User: The target is an actinomycete blue (type 1) copper domain-containing protein. Its site mixes nonpolar side chains, which favor burial, with charged and polar groups that need partners once water is displaced. How can a helical minibinder satisfy both?

Target: MQRSTKVTLAAVLFSSVLAACGGSSASESVVIPDTVGLEVHAVSGLKFDASSHTATAGDIEVAYVNEDSIRHTLVVVEGDTKVGSFELKVNKSGDVDLGTINLPAGNYVLLCTVPGHQNMKADLTVK

Starting binder: SFAAKRRMINAKYAPSLLALPDEVRREVGEGDEEAYFALLHKRMVERYAEYNREMEAVDREEAMMKALQ

In silico complex, binder last:
Amino acid sequence: MQRSTKVTLAAVLFSSVLAACGGSSASESVVIPDTVGLEVHAVSGLKFDASSHTATAGDIEVAYVNEDSIRHTLVVVEGDTKVGSFELKVNKSGDVDLGTINLPAGNYVLLCTVPGHQNMKADLTVK
Amino acid sequence: SFAAKRRMINAKYAPSLLALPDEVRREVGEGDEEAYFALLHKRMVERYAEYNREMEAVDREEAMMKALQ
């Protein structure tokens, strides 16, 4: 089952409440949870932050961060087939979406599915 | 379902949105990728405005339903 949770940069600043009082971690406020195993950014120019990403096989928590000012999505494709119902969605600059996908080791493609963004893609190597 | 709503929105706007990259390429020409992407981004903000509002409404509705869980 694919599940998305939206987190904004502004909301993360106000999420300092999640930090333990007198906490010993390097950060009292975390934009991206440390459980995330794949972090992908949508950036200006209809592209992701890198042409290739890597992740560890199994249950992968994915964070999708919008550094652009327009809507972007993120899906995972194996060959010509979209993997399950996994889809992350970000709308405004600073938006963060979170979700979990189970992937066996293999080679995948990350895509944006917004109509007209068909060249927005990156390789994903899962080991 | 929310997936069905998104598919309907994509189908509604796809012809206009899918045409945009070729329109911008014809306007800019080849060889200046910086100019191409700059203009494309500007035109996407303009042409996608209603599409984005409809999709944001679906995203908000979905988030509200999950919060009731």

Advisor: Every structure and binding outcome here comes from computation, not measurement. The binder's first helix lies against target P115, while its second runs from target L46 past I70 and V114 to R71, N91 and K92. Each step modifies the incumbent, the best design so far, initially this starting binder.

User: Assess whether L40E with H41F damages binding to the target.

Advisor: It does; predicted binding suffers greatly. In the second helix, L40 rests on target L46 and H41 hydrogen-bonds to target D68 and S69. The variant has no reliable pose. Placing charge against leucine and removing a polar partner could each be responsible.

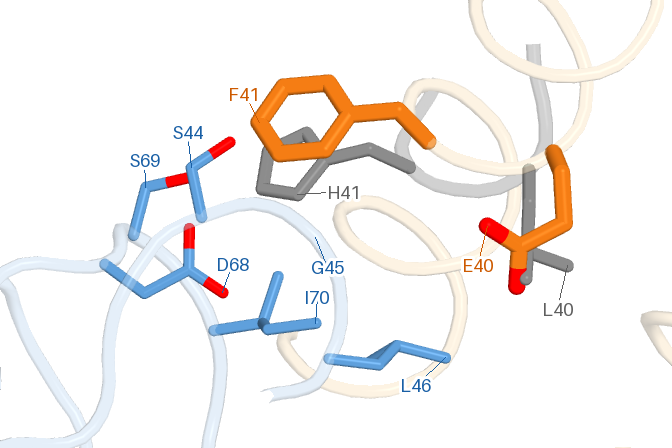
L40E and H41F overlaid on the earlier pose near target L46, D68 and S69, with old side chains gray, new ones orange and target residues blue. Only one of the repeated predictions is pictured each time, with dashes for its possible hydrogen bonds; the description keeps to bonds found in a majority of the models.

User: Should L17A with Y48V be considered a gain-of-binding variant?

Advisor: No, it loses much of its predicted binding. First-helix L17 touches target P115, while second-helix Y48 meets target V114 and hydrogen-bonds to the P115 backbone. Both replacements are shorter and may leave this loop uncovered; no convincing complex emerges.

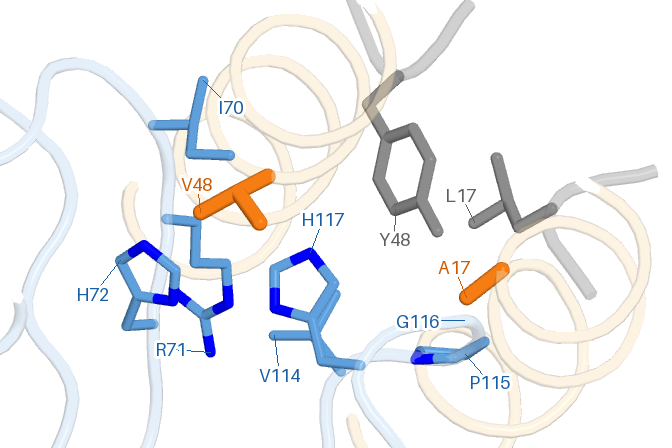
L17A and Y48V overlaid on the earlier pose near target V114 and P115.

User: Does K66H leave the binder's affinity intact?

Advisor: Yes, predicted affinity is about the same. Neither residue makes lasting target contact from this end of the second helix, and the incumbent stays.

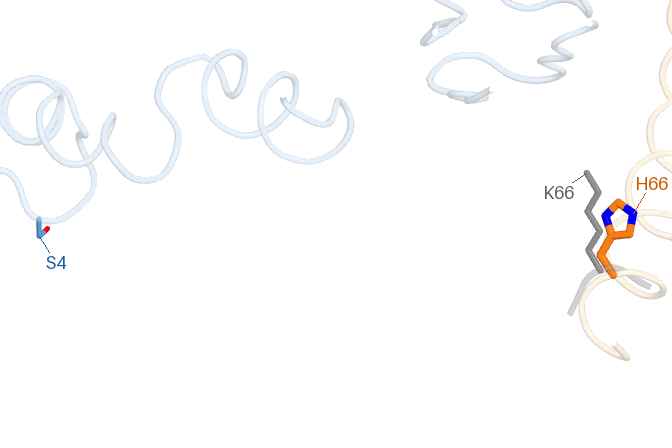
K66H with target S4.

User: Assess whether N10H with Y48F damages binding.

Advisor: It does; modelled binding falls sharply. First-helix H10 touches target P115 as asparagine does, but F48 loses tyrosine's packing and backbone hydrogen bond, and binder M44 leaves target L46. The missing hydroxyl is a plausible cause, though N10H may contribute.

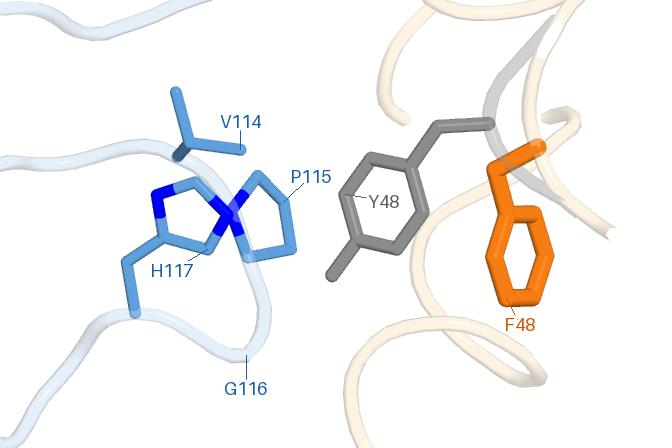
Y48F near target V114, P115 and H117.

User: Is Y51F with D59P a gain-of-binding variant?

Advisor: No, the predicted loss is large, with no dependable pose. In the second helix, Y51 covers target V114 and P115, while D59 forms a salt bridge with target R71 and hydrogen-bonds to N91. Proline removes that charge and may distort the helix, but its effect is inseparable from Y51F here.

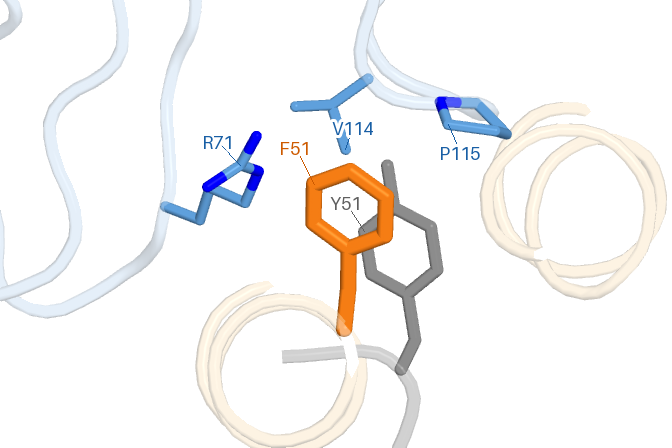
Y51F overlaid on the earlier pose near target R71, V114 and P115.

User: Does M44I leave affinity intact?

Advisor: No, predicted affinity actually increases greatly, making this the incumbent. Methionine reaches target L46, I70 and H117, whereas isoleucine keeps only L46. However, binder Y48 now meets target H117, and binder Y51 meets target R71. Moving position 44 out of their way may let the tyrosines settle better.

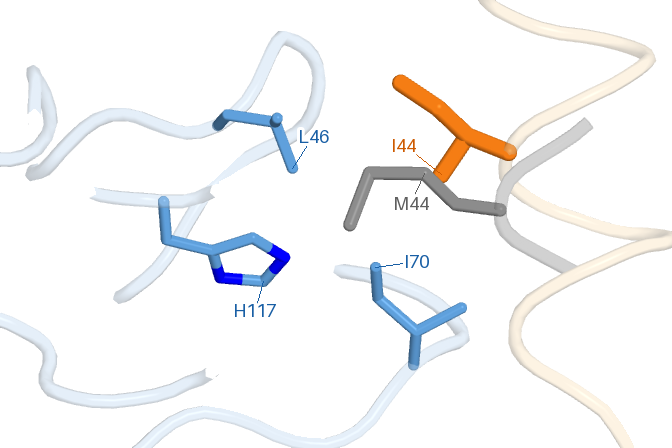
M44I near target L46, I70 and H117.

User: Assess whether N52E with A67L damages binding.

Advisor: It does; computed binding suffers badly. Like asparagine, second-helix E52 lies against target R71 and hydrogen-bonds to its backbone, while position 67 stays off the interface. Despite gains elsewhere, including a salt bridge from binder E62 to target K89, the tyrosines' newly acquired contacts disappear, which may explain the decline.

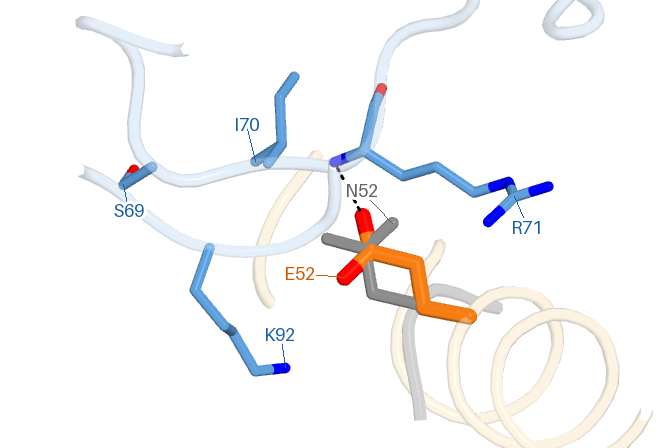
N52E near target I70, R71 and K92.

User: Should A14R with N52G count as a gain-of-binding variant?

Advisor: No, it is predicted to lose binding heavily. First-helix position 14 touches target P115 either way, but G52 only grazes target R71 and N91, forfeiting the hydrogen bond. Glycine may also loosen the helix, although the bulkier R14 could share the blame.

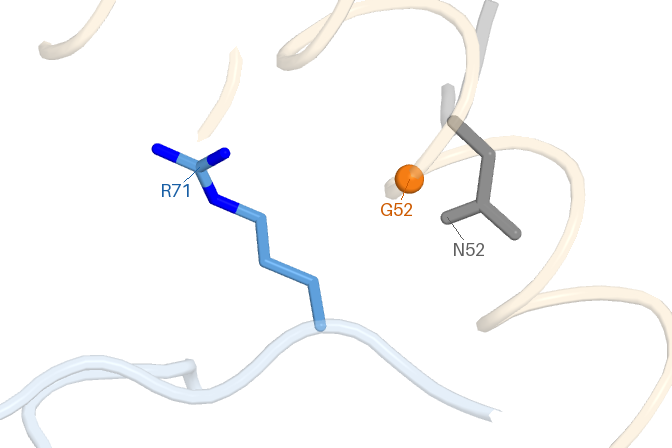
N52G near target R71, with the old binder overlaid on the new pose.

User: Does E56R leave affinity intact?

Advisor: No, predicted affinity drops. Second-helix E56 lies against target N91 and K92, forming a salt bridge with the lysine. Arginine keeps only N91, suggesting that the lost charge pairing matters.

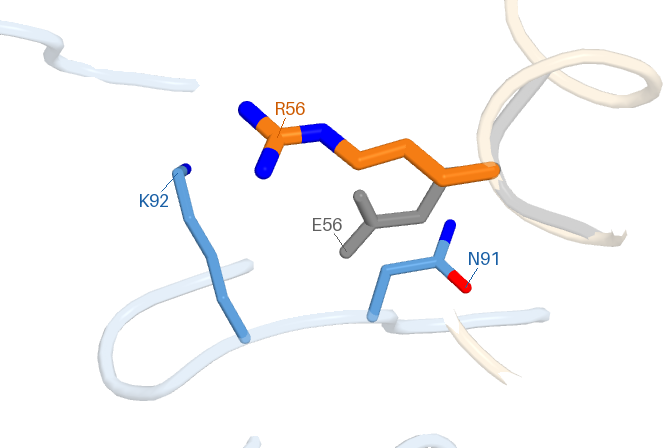
E56R near target N91 and K92, with the old binder overlaid on the new pose.

User: Assess whether L18Y damages binding.

Advisor: It does; modelled binding suffers. In the incumbent, first-helix L18 just brushes target P115, G116 and Q118. Tyrosine presses against them, and binder I44 gains target I70. These added contacts do not explain the loss.

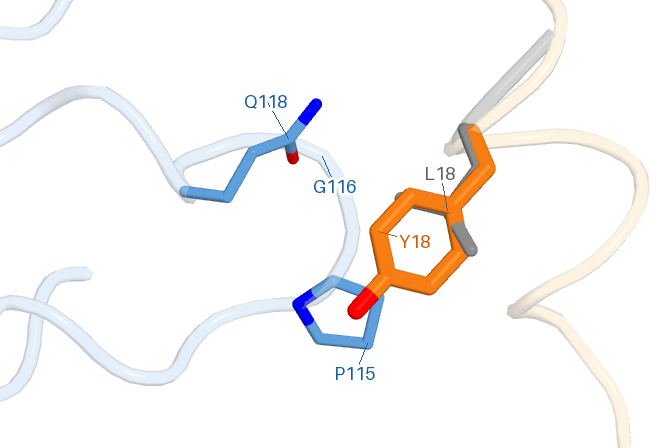
L18Y near target P115, G116 and Q118, with the old binder overlaid on the new pose.

User: Is M55L a gain-of-binding variant?

Advisor: No, predicted binding falls steeply, leaving no trustworthy pose. Second-helix M55 lies against target R71. Flexible, unbranched methionine may follow the arginine side chain in a way that branched leucine cannot.

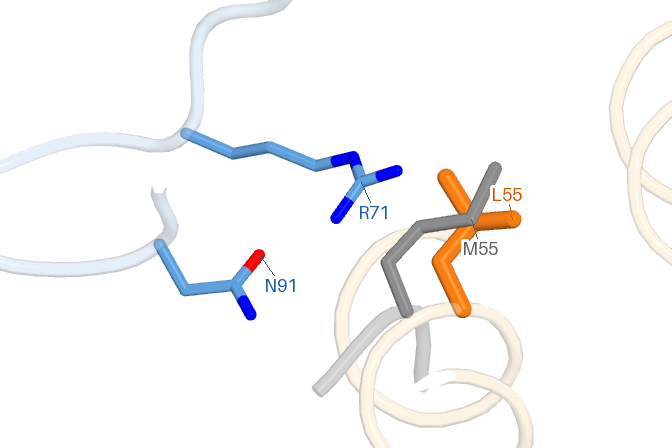
M55L near target R71 and N91.

User: Does I44R with V45I leave affinity intact?

Advisor: No, computed affinity actually rises, and both substitutions enter the incumbent. R44 keeps target L46, presumably through its hydrocarbon stem. V45 skims target S69, and I45 skims I70 as well. Binder Y48 gains a hydrogen bond to target H117, a possible benefit that cannot be assigned to either substitution alone.

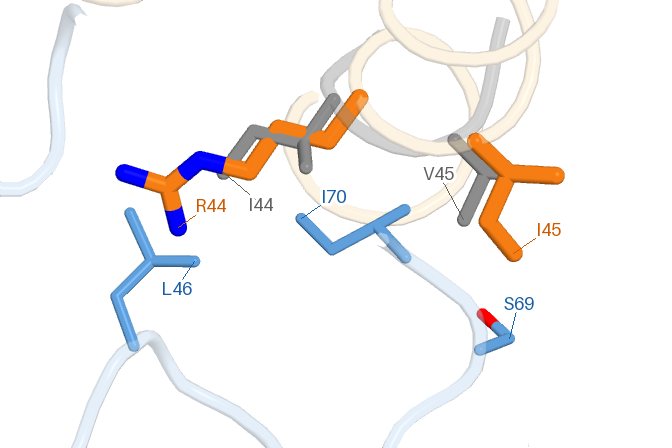
I44R and V45I near target L46, S69 and I70.

User: Assess whether K5R damages binding.

Advisor: It doesn't; predicted binding is stable. This first-helix position keeps its charge and has no persistent target contact either way. The incumbent retains K5.

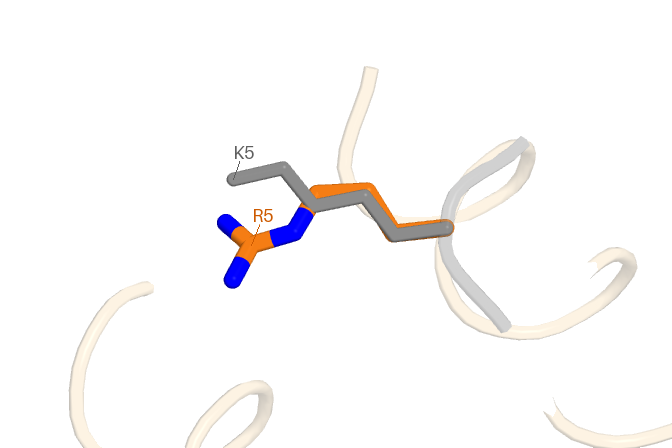
K5R, with no target residue close enough to draw.

User: Should I45Q with R47K be considered a gain-of-binding variant?

Advisor: No, it shows a large predicted loss. Q45 gives up the light touch on target I70, and position 47 remains off the interface. Binder R44 also leaves target L46, and D59 stops packing against target K89. A polar residue at 45 may unsettle the helix's fit, though R47K could act indirectly.

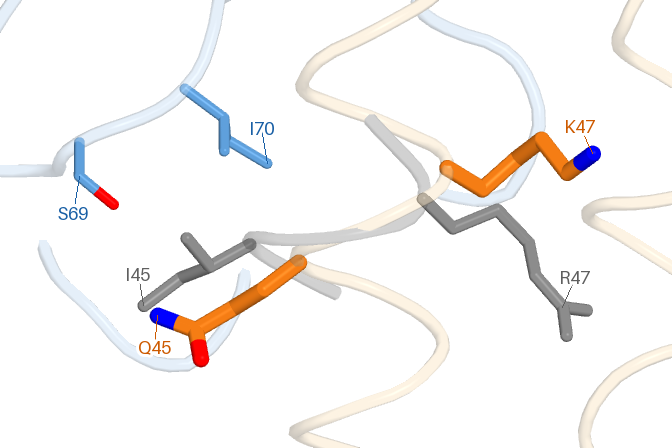
I45Q and R47K near target S69 and I70.

User: Does N10R with R44Y leave affinity intact?

Advisor: No, expected affinity drops drastically, and no credible pose remains. In the incumbent, N10 meets target P115 and R44 meets target L46. A longer side chain at 10 or a rigid ring at 44 could crowd the interface.

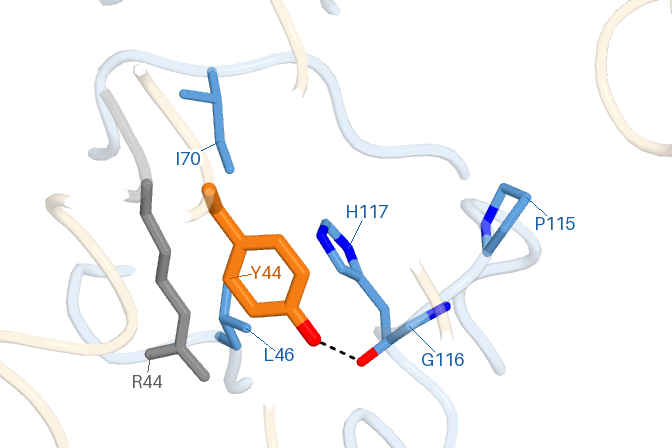
R44Y near target L46, I70 and H117.

User: Assess whether N52E alone damages binding.

Advisor: It does; predicted binding suffers severely, this time without A67L. The contacts with target R71 persist, but binder Y48 loses target I70 and H117, including the hydrogen bond to the histidine. Glutamate's extra length or charge apparently disturbs its neighbor one helical turn away.

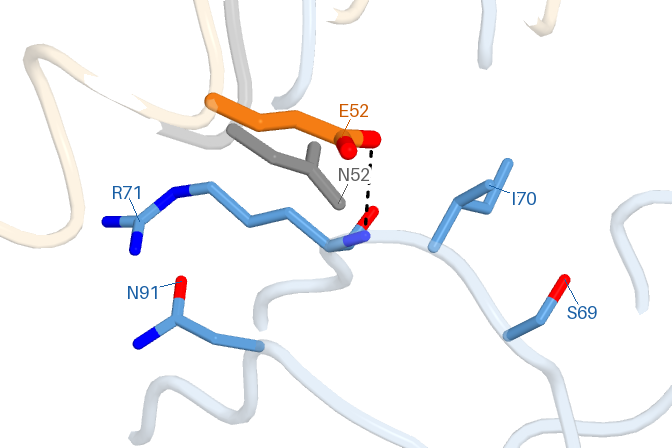
N52E near target I70, R71 and N91.

User: Is S16A with N52T a gain-of-binding variant?

Advisor: Yes, it gains predicted binding and becomes the incumbent. T52 preserves asparagine's contacts with target R71 and adds I70 and N91. Binder R44 also reaches target I70, although E56 now sits near like-charged target D95. Threonine's compact shape and methyl group may suit this spot, but S16A, off the interface, could help by stabilizing the first helix.

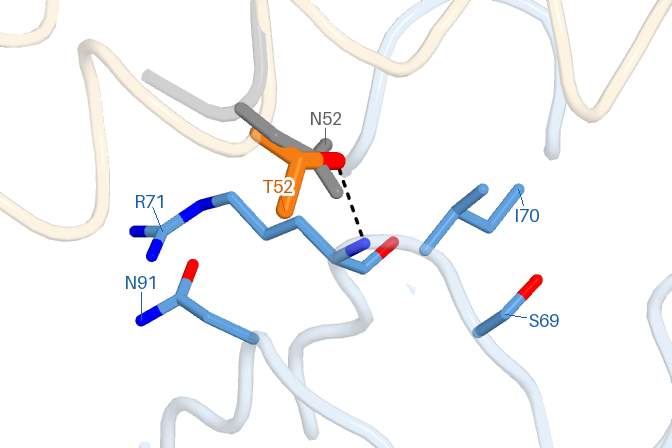
N52T near target I70, R71 and N91.

User: Does E56K leave affinity intact?

Advisor: No, predicted affinity plunges, with no reliable pose. Lysine would remove the repulsion from target D95, but it also sacrifices the salt bridge with target K92. As with E56R, pairing with K92 seems to matter more.

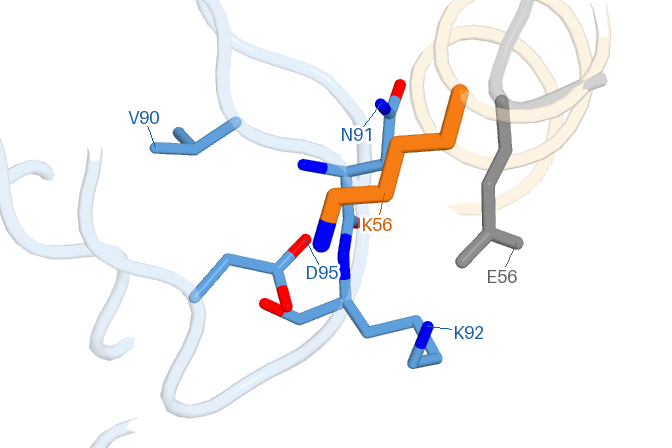
E56K overlaid on the earlier pose near target N91, K92 and D95.

User: Which design is best overall?

Advisor: The one carrying S16A, M44R, V45I and N52T relative to the start. Its predicted binding is far better, and its interface is modelled with confidence.

Final binder: SFAAKRRMINAKYAPALLALPDEVRREVGEGDEEAYFALLHKRRIERYAEYTREMEAVDREEAMMKALQ

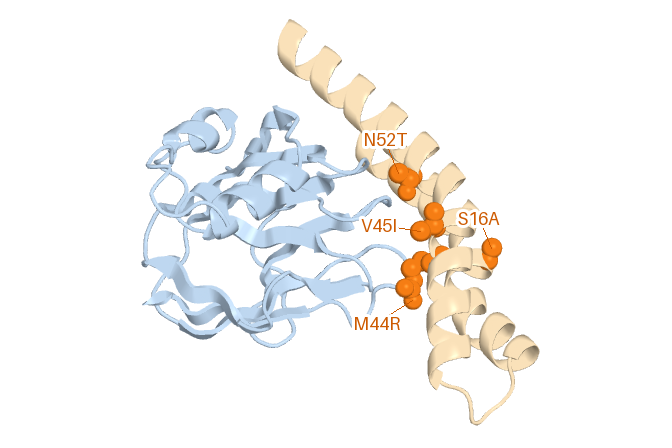
The final complex, with the target pale blue, the binder pale orange and side chains differing from the start as orange spheres.

User: What does this target want from a binder?

Advisor: The predictions favor a second helix centered on tyrosines at 48 and 51, covering target V114 and P115, with Y48 hydrogen-bonded to the P115 backbone and H117. Binder N10, A14 and L17 flank that proline. Position 44 suits isoleucine, or arginine alongside I45, against target L46. Position 52 appears to suit a compact polar residue such as threonine, bonded to the backbone of target R71, and 55 prefers methionine to leucine. Acidic E56 and D59 complement target K92 and R71.

The predictions disfavor positive charge at binder position 56, glutamate at 52 and tyrosine at 18. Shortening Y48, removing either tyrosine's hydroxyl, or introducing E40, F41, Y44, Q45, G52 or P59 also looks risky, though that evidence comes only from paired substitutions. Extra contacts alone do not ensure better predicted binding, and losses often coincide with a disturbed Y48.